A tryptophan on a β-strand, flanked by two glycines, marked the binding site on the target, a regulator of ribonuclease activity B domain-containing protein from Cellvibrio. The site also included a partly hydrophobic helix and a long acidic loop.

Target sequence: MEFPNDDDGGLLQMLHEHGIDLTAPMDLEFGVHCPDEATALQIETALQAAGYKAHALYDEGDLEEGEVMTAENEESWPFWAVVVFINMVPEYHEIQRIQAHLNELAGPLGGKSDGWGAVIE

Starting antibody Fv: VH: QVQLVQSGAEVKKPGASVKVSCKAFGYISIKLIIHWVRQAPGQGLEWVGWIGIIDGDTRYAQKFQGRVTMTRDTSISTAYMELSRLRSDDTAVYYCARPPIPWELRGRFYWGQGTMVTVSS VL: DIQMTQSPSSVSASVGDRVTIACQASQSIYKRLNWYQQRPGKAPQLLIYKASTLQSGVPSRFSGSGSGTDFTLTINSLQPEDFATYYCQQFYDKSWTFGGGTKLEIK

Predicted complex (target, then binder):
């Protein structure tokens, strides 16, 4: 089975080589990067309204009071995301379509699709 | 369950190379990164570098620049660390470790069991 | 590189004692610091995540505190299984650095 030579194809190849039946549904997790907490909650709502099982995740970071975000302190920036859980056949074009659809729904709010992953047993 | 499993102990002569493997189980994503850390007998922990499993992106500690090469095989979710021009002071246990992955709800730092590399004439 | 200075390098204590181990970063790392316990012949085991969060299964006699540049690991009422080496580790950036370690020995 041949997979495209990009990040999505690479992960599919890895799943295949671990013996995962790529013709059967499995649980996948898609991430959406969000610009702030309020936007993560709005994106969560928008994705849920579109039928996705979506949950906002946020980390307030470690910036001190009065400190501004700079390139030097990027590791301490607040981090917000929405995780989307989908049971689906992990087909390459469908994975691409879902990521594009997440961008379409989250993009006007400043969100961006940011990869996917799966539990391997 | 998330787990990192490393290759077995190696004995090498000065001037040779060694290649240590680290296979990741349990959770795979686009964002999976493997760090390498070593510990000489009776000494502290020393960071060697990291590699992204899917994209192959790397960064090496300056001390090892020019002697270390990190690669991966996405088909078996395995990272490799190769150290060349071995010296006796490269004798150490080499660990792989995985930081929390973005979007992972219960993400943790995970460590492999370690690989003893002995360099002696 | 962010330098991590750990003190003391060793401490001799008795079961039941309180022990405090310090770690100092060369620049602010906010709360991006882990504490590890390492027993001889074993991989490091995470005790404290992000300066103060106890890992699941870690006894409550362990605690971590600090932010910025100064961090402390405290062990209340030492038990025999606590005699090990302890390391701090910054993960403020991907170029990890570790403290030099603190060997906790039985008096």
């Amino acid at each position: 089975m041949e997979f495209p030579n990009d990040d999505d194809g690479g992960l599919l190849q890895m799943l295949h080589e671990h013996g995962i039946d790529l013709t059967a549904p499995m649980d996948l997790e898609f991430g959406v990067h969000c610009p702030d907490e309020a936007t993560a909650l709005q994106i969560e709502t928008a994705l849920q309204a579109a039928g996705y099982k979506a949950h906002a995740l946020y980390d307030e970071g470690d910036l001190e009071e009065g400190e501004v975000m700079t390139a030097e302190n990027e590791e301490s920036w607040p981090f917000w995301a929405v995780v989307v859980f989908i049971n689906m056949v992990p087909e390459y074009h469908e994975i691409q379509r879902i990521q594009a659809h997440l961008n379409e729904l989250a993009g006007p709010l400043g969100g961006k699709s940011d990869g996917w992953g799966a539990v391997i047993e | 369950q998330v787990q990192l499993v490393q290759s077995g102990a190696e004995v090498k002569k000065p001037g040779a190379s060694v290649k240590v493997s680290c296979k990741a189980f349990g959770y795979i994503s686009i964002k999976l990164i493997i760090h390498w850390v070593r510990q000489a007998p009776g000494q502290g922990l020393e960071w060697v570098g990291w590699i992204g499993i899917i994209d192959g992106d790397t960064r090496y500690a300056q001390k090892f620049q020019g002697r270390v090469t990190m690669t991966r095989d996405t088909s078996i979710s395995t990272a490799y660390m190769e150290l060349s021009r071995l010296r006796s002071d490269d004798t150490a246990v080499y660990y792989c470790a995985r930081p929390p992955i973005p979007w992972e709800l219960r993400g943790r730092f995970y460590w492999g069991q370690g690989t003893m590399v002995t360099v002696s004439s | 590189d962010i330098q991590m200075t750990q003190s003391p390098s060793s401490v001799s204590a008795s079961v039941g004692d309180r022990v405090t181990i310090a770690c100092q970063a060369s620049q602010s790392i906010y709360k991006r610091l882990n504490w590890y316990q390492q027993r001889p012949g074993k991989a490091p085991q995470l005790l404290i995540y992000k300066a103060s969060t106890l890992q699941s299964g870690v006894p409550s006699r362990f605690s971590g505190s600090g932010s910025g540049t100064d961090f402390t690991l405290t062990i209340n009422s030492l038990q025999p299984e606590d005699f090990a080496t302890y390391y701090c580790q910054q993960f403020y950036d991907k170029s990890w650095t570790f403290g030099g370690g603190t060997k906790l020995e039985i008096k």

All structures and binding effects described here were computed, and none was measured experimentally. Numbering runs sequentially along each chain. Antibody residues are marked VH or VL, and unmarked residues belong to the target.

Initially, CDR-H1 formed backbone hydrogen bonds with W116, A118 and I120, while VL faced the acidic loop. Each variant was compared with its parent, the best design at that point.

## Variant 1: VL Y30R + VL Y92K

VL Y30 lay along D62–E64 and hydrogen-bonded to E67, while VL Y92 bonded to the E72 backbone. Both touched N73 and S76. Replacing them with basic residues was favored by the calculation, and both mutations were kept. VL R30 formed a salt bridge with D62 and a hydrogen bond to the L63 backbone, and VL K92 paired with E67. Positive charge probably suited this carboxylate-rich surface, although neither mutation was tested alone.

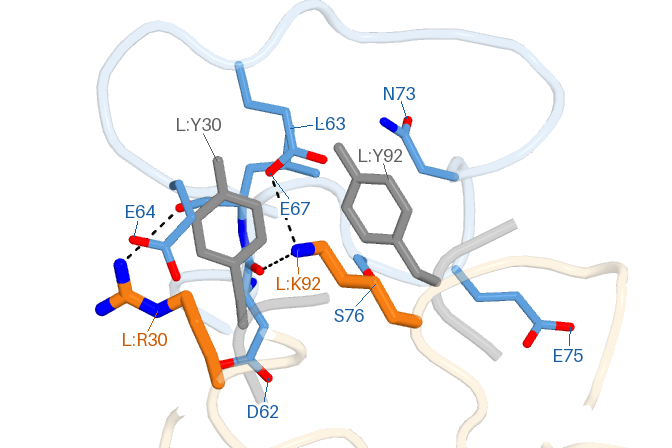
VL Y30R + VL Y92K near D62, L63, E67 and S76, with old side chains gray, new ones orange and target residues blue. Only one of the repeated predictions is pictured each time, with dashes for its possible hydrogen bonds; only those that persist from model to model count as bonds in the text.

## Variant 2: VH I30T + VL S28H

VH I30 rested against D7 and L11 and paired with the W116 backbone, and VL S28 hydrogen-bonded to E64. The two mutations were predicted to stabilize the complex and entered the parent. VH T30 retained the old contacts and added packing and another hydrogen bond with W116, whereas VL H28 engaged E64 much as serine had. The added hydroxyl may have helped, but its contribution was not isolated.

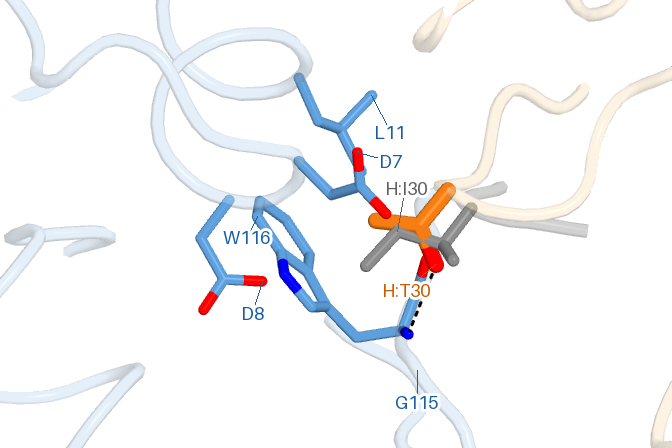
VH I30T beside D7, L11 and W116.

## Variant 3: VL R32I

VL R32 formed a salt bridge with D62. The calculation was essentially indifferent to isoleucine here, so the parent remained. VL I32 only grazed E75 and S76. The lost bridge may have been dispensable because other basic VL residues faced the same loop.

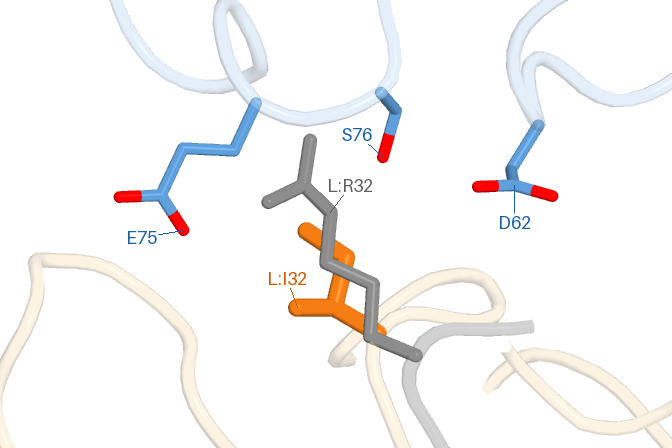
VL R32I with D62, E75 and S76.

## Variant 4: VH G26F + VH K31Y

VH G26 shared a backbone hydrogen bond with I120, and VH K31 formed a salt bridge with D114. This variant was disfavored by the calculation and dropped. VH F26 kept the backbone bond without gaining contacts, and VH Y31 offered D114 only a neutral hydrogen bond. Loss of either the charge pair or glycine's flexibility could have been responsible.

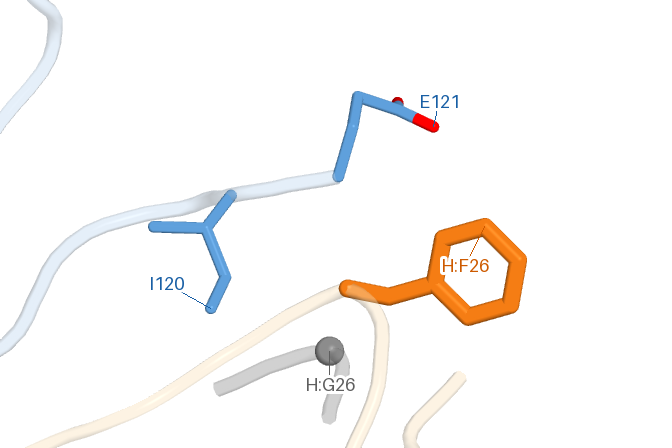
VH G26F next to I120 and E121.

## Variant 5: VH I28T

VH I28 sat among L11, M14, L15 and I120, with its backbone bonded to A118. Threonine was predicted to stabilize the complex greatly and was carried forward. The antibody shifted, so that VH T28 packed against L11 and W116 and paired with the W116 backbone. VH G26 lost its bond to I120, but framework residues VH K23 and VH F25 reached M14, and VH K23 formed a salt bridge with E17. The smaller, polar side chain apparently allowed a better alignment along the strand, with the framework covering the helix.

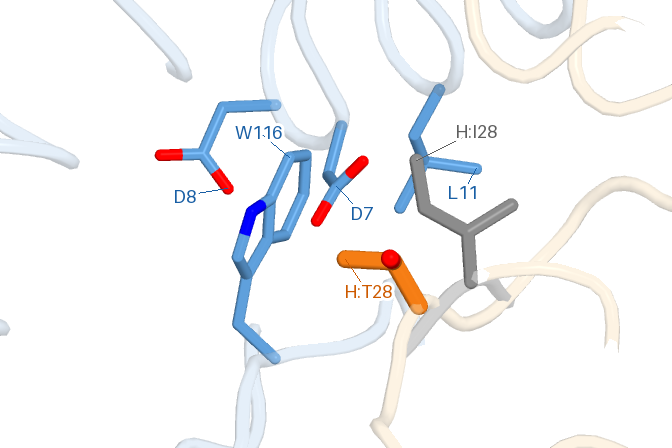
VH I28T near L11 and W116, with the old binder laid onto the new pose.

## Variant 6: VH I54L + VL H28S

VH I54 in CDR-H2 touched D7, and VL H28 hydrogen-bonded to E64. The calculation favored the pair, which became the new parent and restored the original VL serine. Both positions kept their partners, so local contacts did not explain the gain. Elsewhere, VH Y27 regained contact with A118, and VL K92 bonded to the D62 backbone.

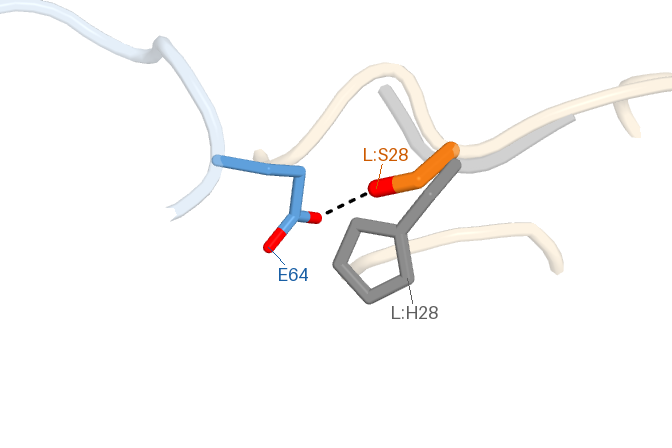
VL H28S beside E64.

## Variant 7: VH L105K

VH L105 in CDR-H3 leaned on F85. Lysine left predicted stability about the same and was not adopted. It also touched F85, suggesting that its methylene groups could stand in for leucine.

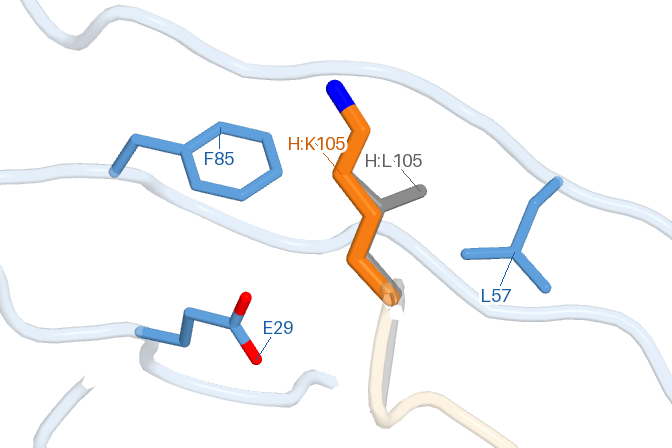
VH L105K with E29, L57 and F85.

## Variant 8: VL R30Y + VL K50N

VL R30 contacted D62, E64 and the L63 backbone, while VL K50 formed salt bridges with D59 and D62. Together, the mutations were predicted to destabilize the complex, and the parent was retained. Each new residue merely brushed E60. Removing two positive charges from the acidic loop's vicinity was the likely cost, though their shares were unresolved.

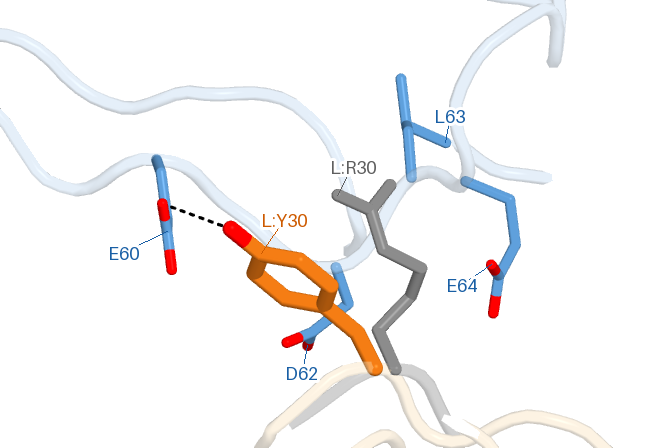
VL R30Y near E60, D62, L63 and E64.

## Variant 9: VH T28I + VL D93S

VH T28 contacted L11 and W116, and VL D93 lay close to the like-charged E72. The calculation strongly disfavored this variant, which was discarded. Although VL S93 hydrogen-bonded to E72, VH I28 returned to its earlier pairing with A118, and VH K23 and VH F25 lost their helix contacts. Given variant 5, the reversed alignment was the probable cause.

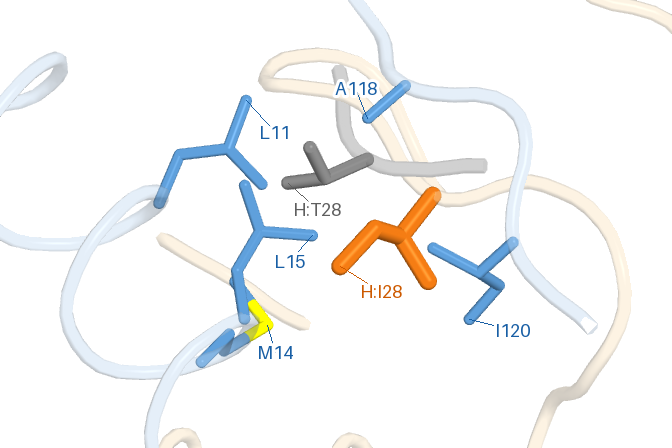
VH T28I among L11, M14, A118 and I120, with the old binder laid onto the new pose.

## Variant 10: VH S29L + VH T30R

In the parent's pose, VH S29 and VH T30 both hydrogen-bonded to D114. A large destabilization was predicted on replacing them, and neither mutation was kept. VH L29 had no persistent contact, and VH R30 paired with D7. VH K31 gained a salt bridge with D114, but this apparently could not replace the close hydrogen bonding of two small hydroxyl residues.

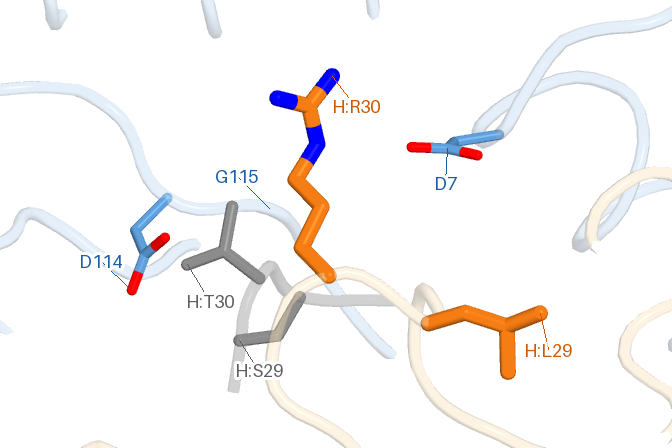
VH S29L + VH T30R near D7, D114 and G115.

## Variant 11: VH T28G + VL D93S

These mutations removed the VH side chain touching L11 and W116 and the VL carboxylate beside E72. They were strongly disfavored by the calculation and set aside. VL S93 again bonded to E72, but VH G28 made no lasting contact, and VH K23 lost M14 and E17. Small size alone thus seemed insufficient at VH position 28, where glycine offers no side chain to pack and may loosen the loop.

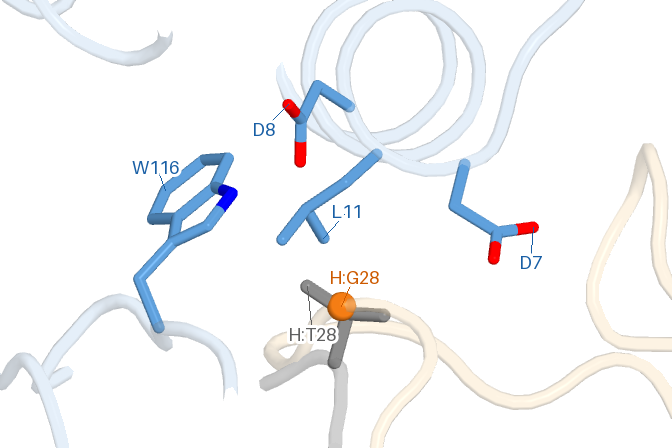
VH T28G with D7, D8, L11 and W116.

## Variant 12: VH T28V + VH T30K

VH T28 paired with W116, and VH T30 bonded to D114. Changing both was predicted to destabilize the complex severely, so the parent stood. VH K30 formed a salt bridge with D114, while VH V28 settled among L11, M14, L15 and I120 and paired with A118, as isoleucine had. Because valine closely matches threonine in shape, the hydroxyl may have determined the alignment, although the lysine could also have contributed.

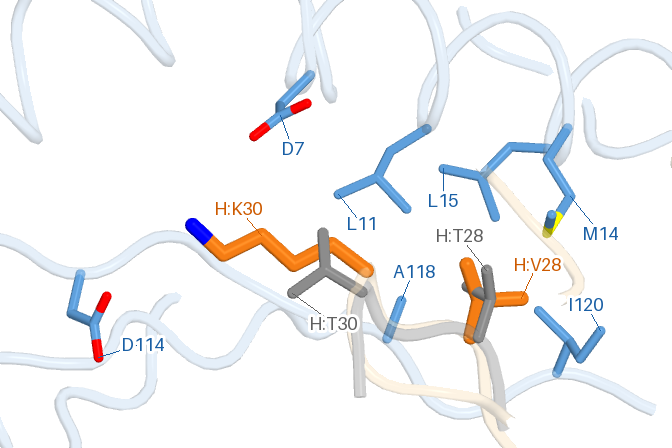
VH T28V + VH T30K near L11, M14, D114 and A118, with the old binder laid onto the new pose.

## Variant 13: VH P99Y + VH P102L

In CDR-H3, VH P99 scarcely reached E75, and VH P102 rested on F79. The calculation heavily disfavored the replacements, and the prolines stayed. VH Y99 gained packing and a hydrogen bond with E75, and VH L102 still touched F79, so contacts did not account for the result. One or both prolines may have held the loop in shape.

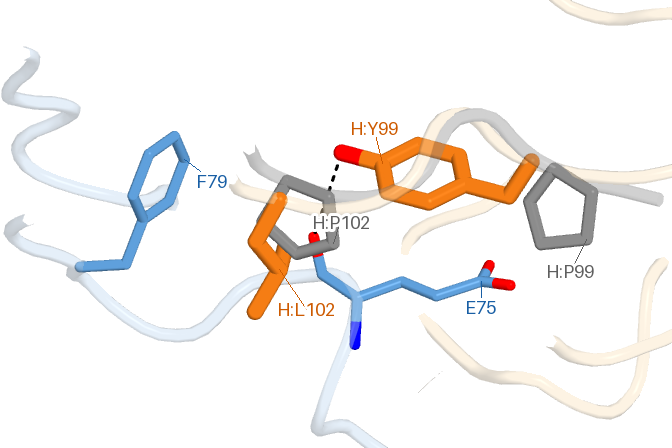
VH P99Y + VH P102L beside E75 and F79.

## Variant 14: VH S29L + VL K94R

VH S29 hydrogen-bonded to D114, while VL K94 bonded to the E72 backbone and formed a salt bridge with E74. This combination was predicted to destabilize the complex greatly and was not retained. VL R94 preserved the lysine's contacts, but VH L29 lost D114, and the bridge from VH K23 to E17 disappeared. The leucine, shared with variant 10, was the likelier cause, though it was never tested alone.

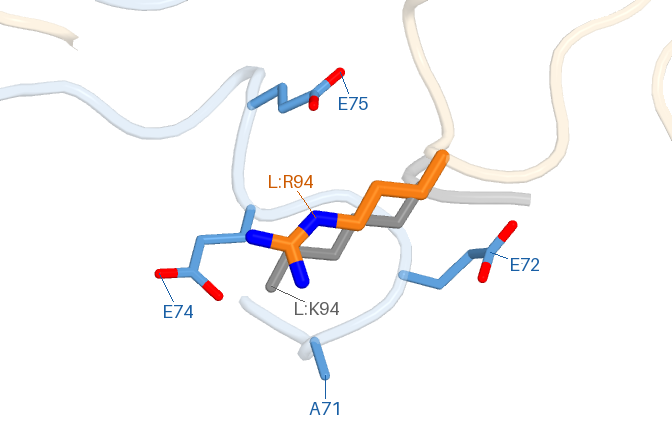
VL K94R near E72, E74 and E75.

## Final design and target preferences

Variant 6 was the best design overall and was strongly favored over the start by the calculation. It carried VH I28T + VH I30T + VH I54L + VL Y30R + VL Y92K, and its interface was predicted with confidence.

Final sequence: VH: QVQLVQSGAEVKKPGASVKVSCKAFGYTSTKLIIHWVRQAPGQGLEWVGWIGILDGDTRYAQKFQGRVTMTRDTSISTAYMELSRLRSDDTAVYYCARPPIPWELRGRFYWGQGTMVTVSS VL: DIQMTQSPSSVSASVGDRVTIACQASQSIRKRLNWYQQRPGKAPQLLIYKASTLQSGVPSRFSGSGSGTDFTLTINSLQPEDFATYYCQQFKDKSWTFGGGTKLEIK

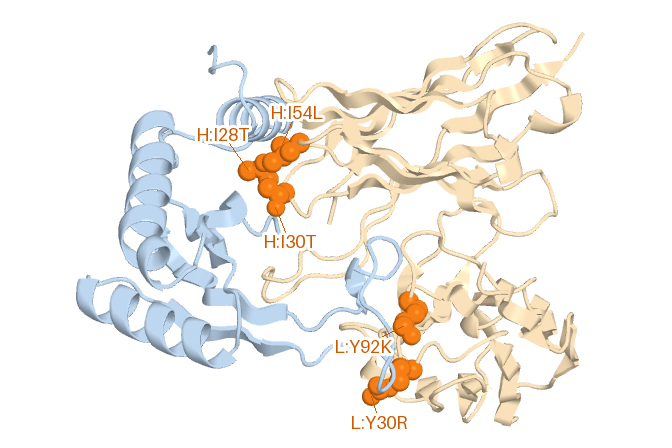
The final complex, with the target pale blue, the binder pale orange and side chains that differ from the start as orange spheres.

Most clearly, the predictions favored threonine at VH position 28, paired with W116, in a pose that brought VH K23 and VH F25 onto the helix around M14. They also favored small hydroxyl residues at VH positions 29 and 30, facing D114. In CDR-H3, the prolines at VH positions 99 and 102 were preferred as a pair, and VH W103 packed across the strands but was never varied. Along the acidic loop, basic side chains were favored at VL positions 30, 50 and 92, judging from paired mutations. Isoleucine at VL position 32 and lysine at VH position 105 were tolerated without benefit.

The calculation disfavored variants with isoleucine, valine or glycine at VH position 28, bulky replacements for the hydroxyl residues at D114, or aromatic residues at both VH positions 26 and 31. It also argued against removing both CDR-H3 prolines or neutralizing VL R30 and VL K50 together.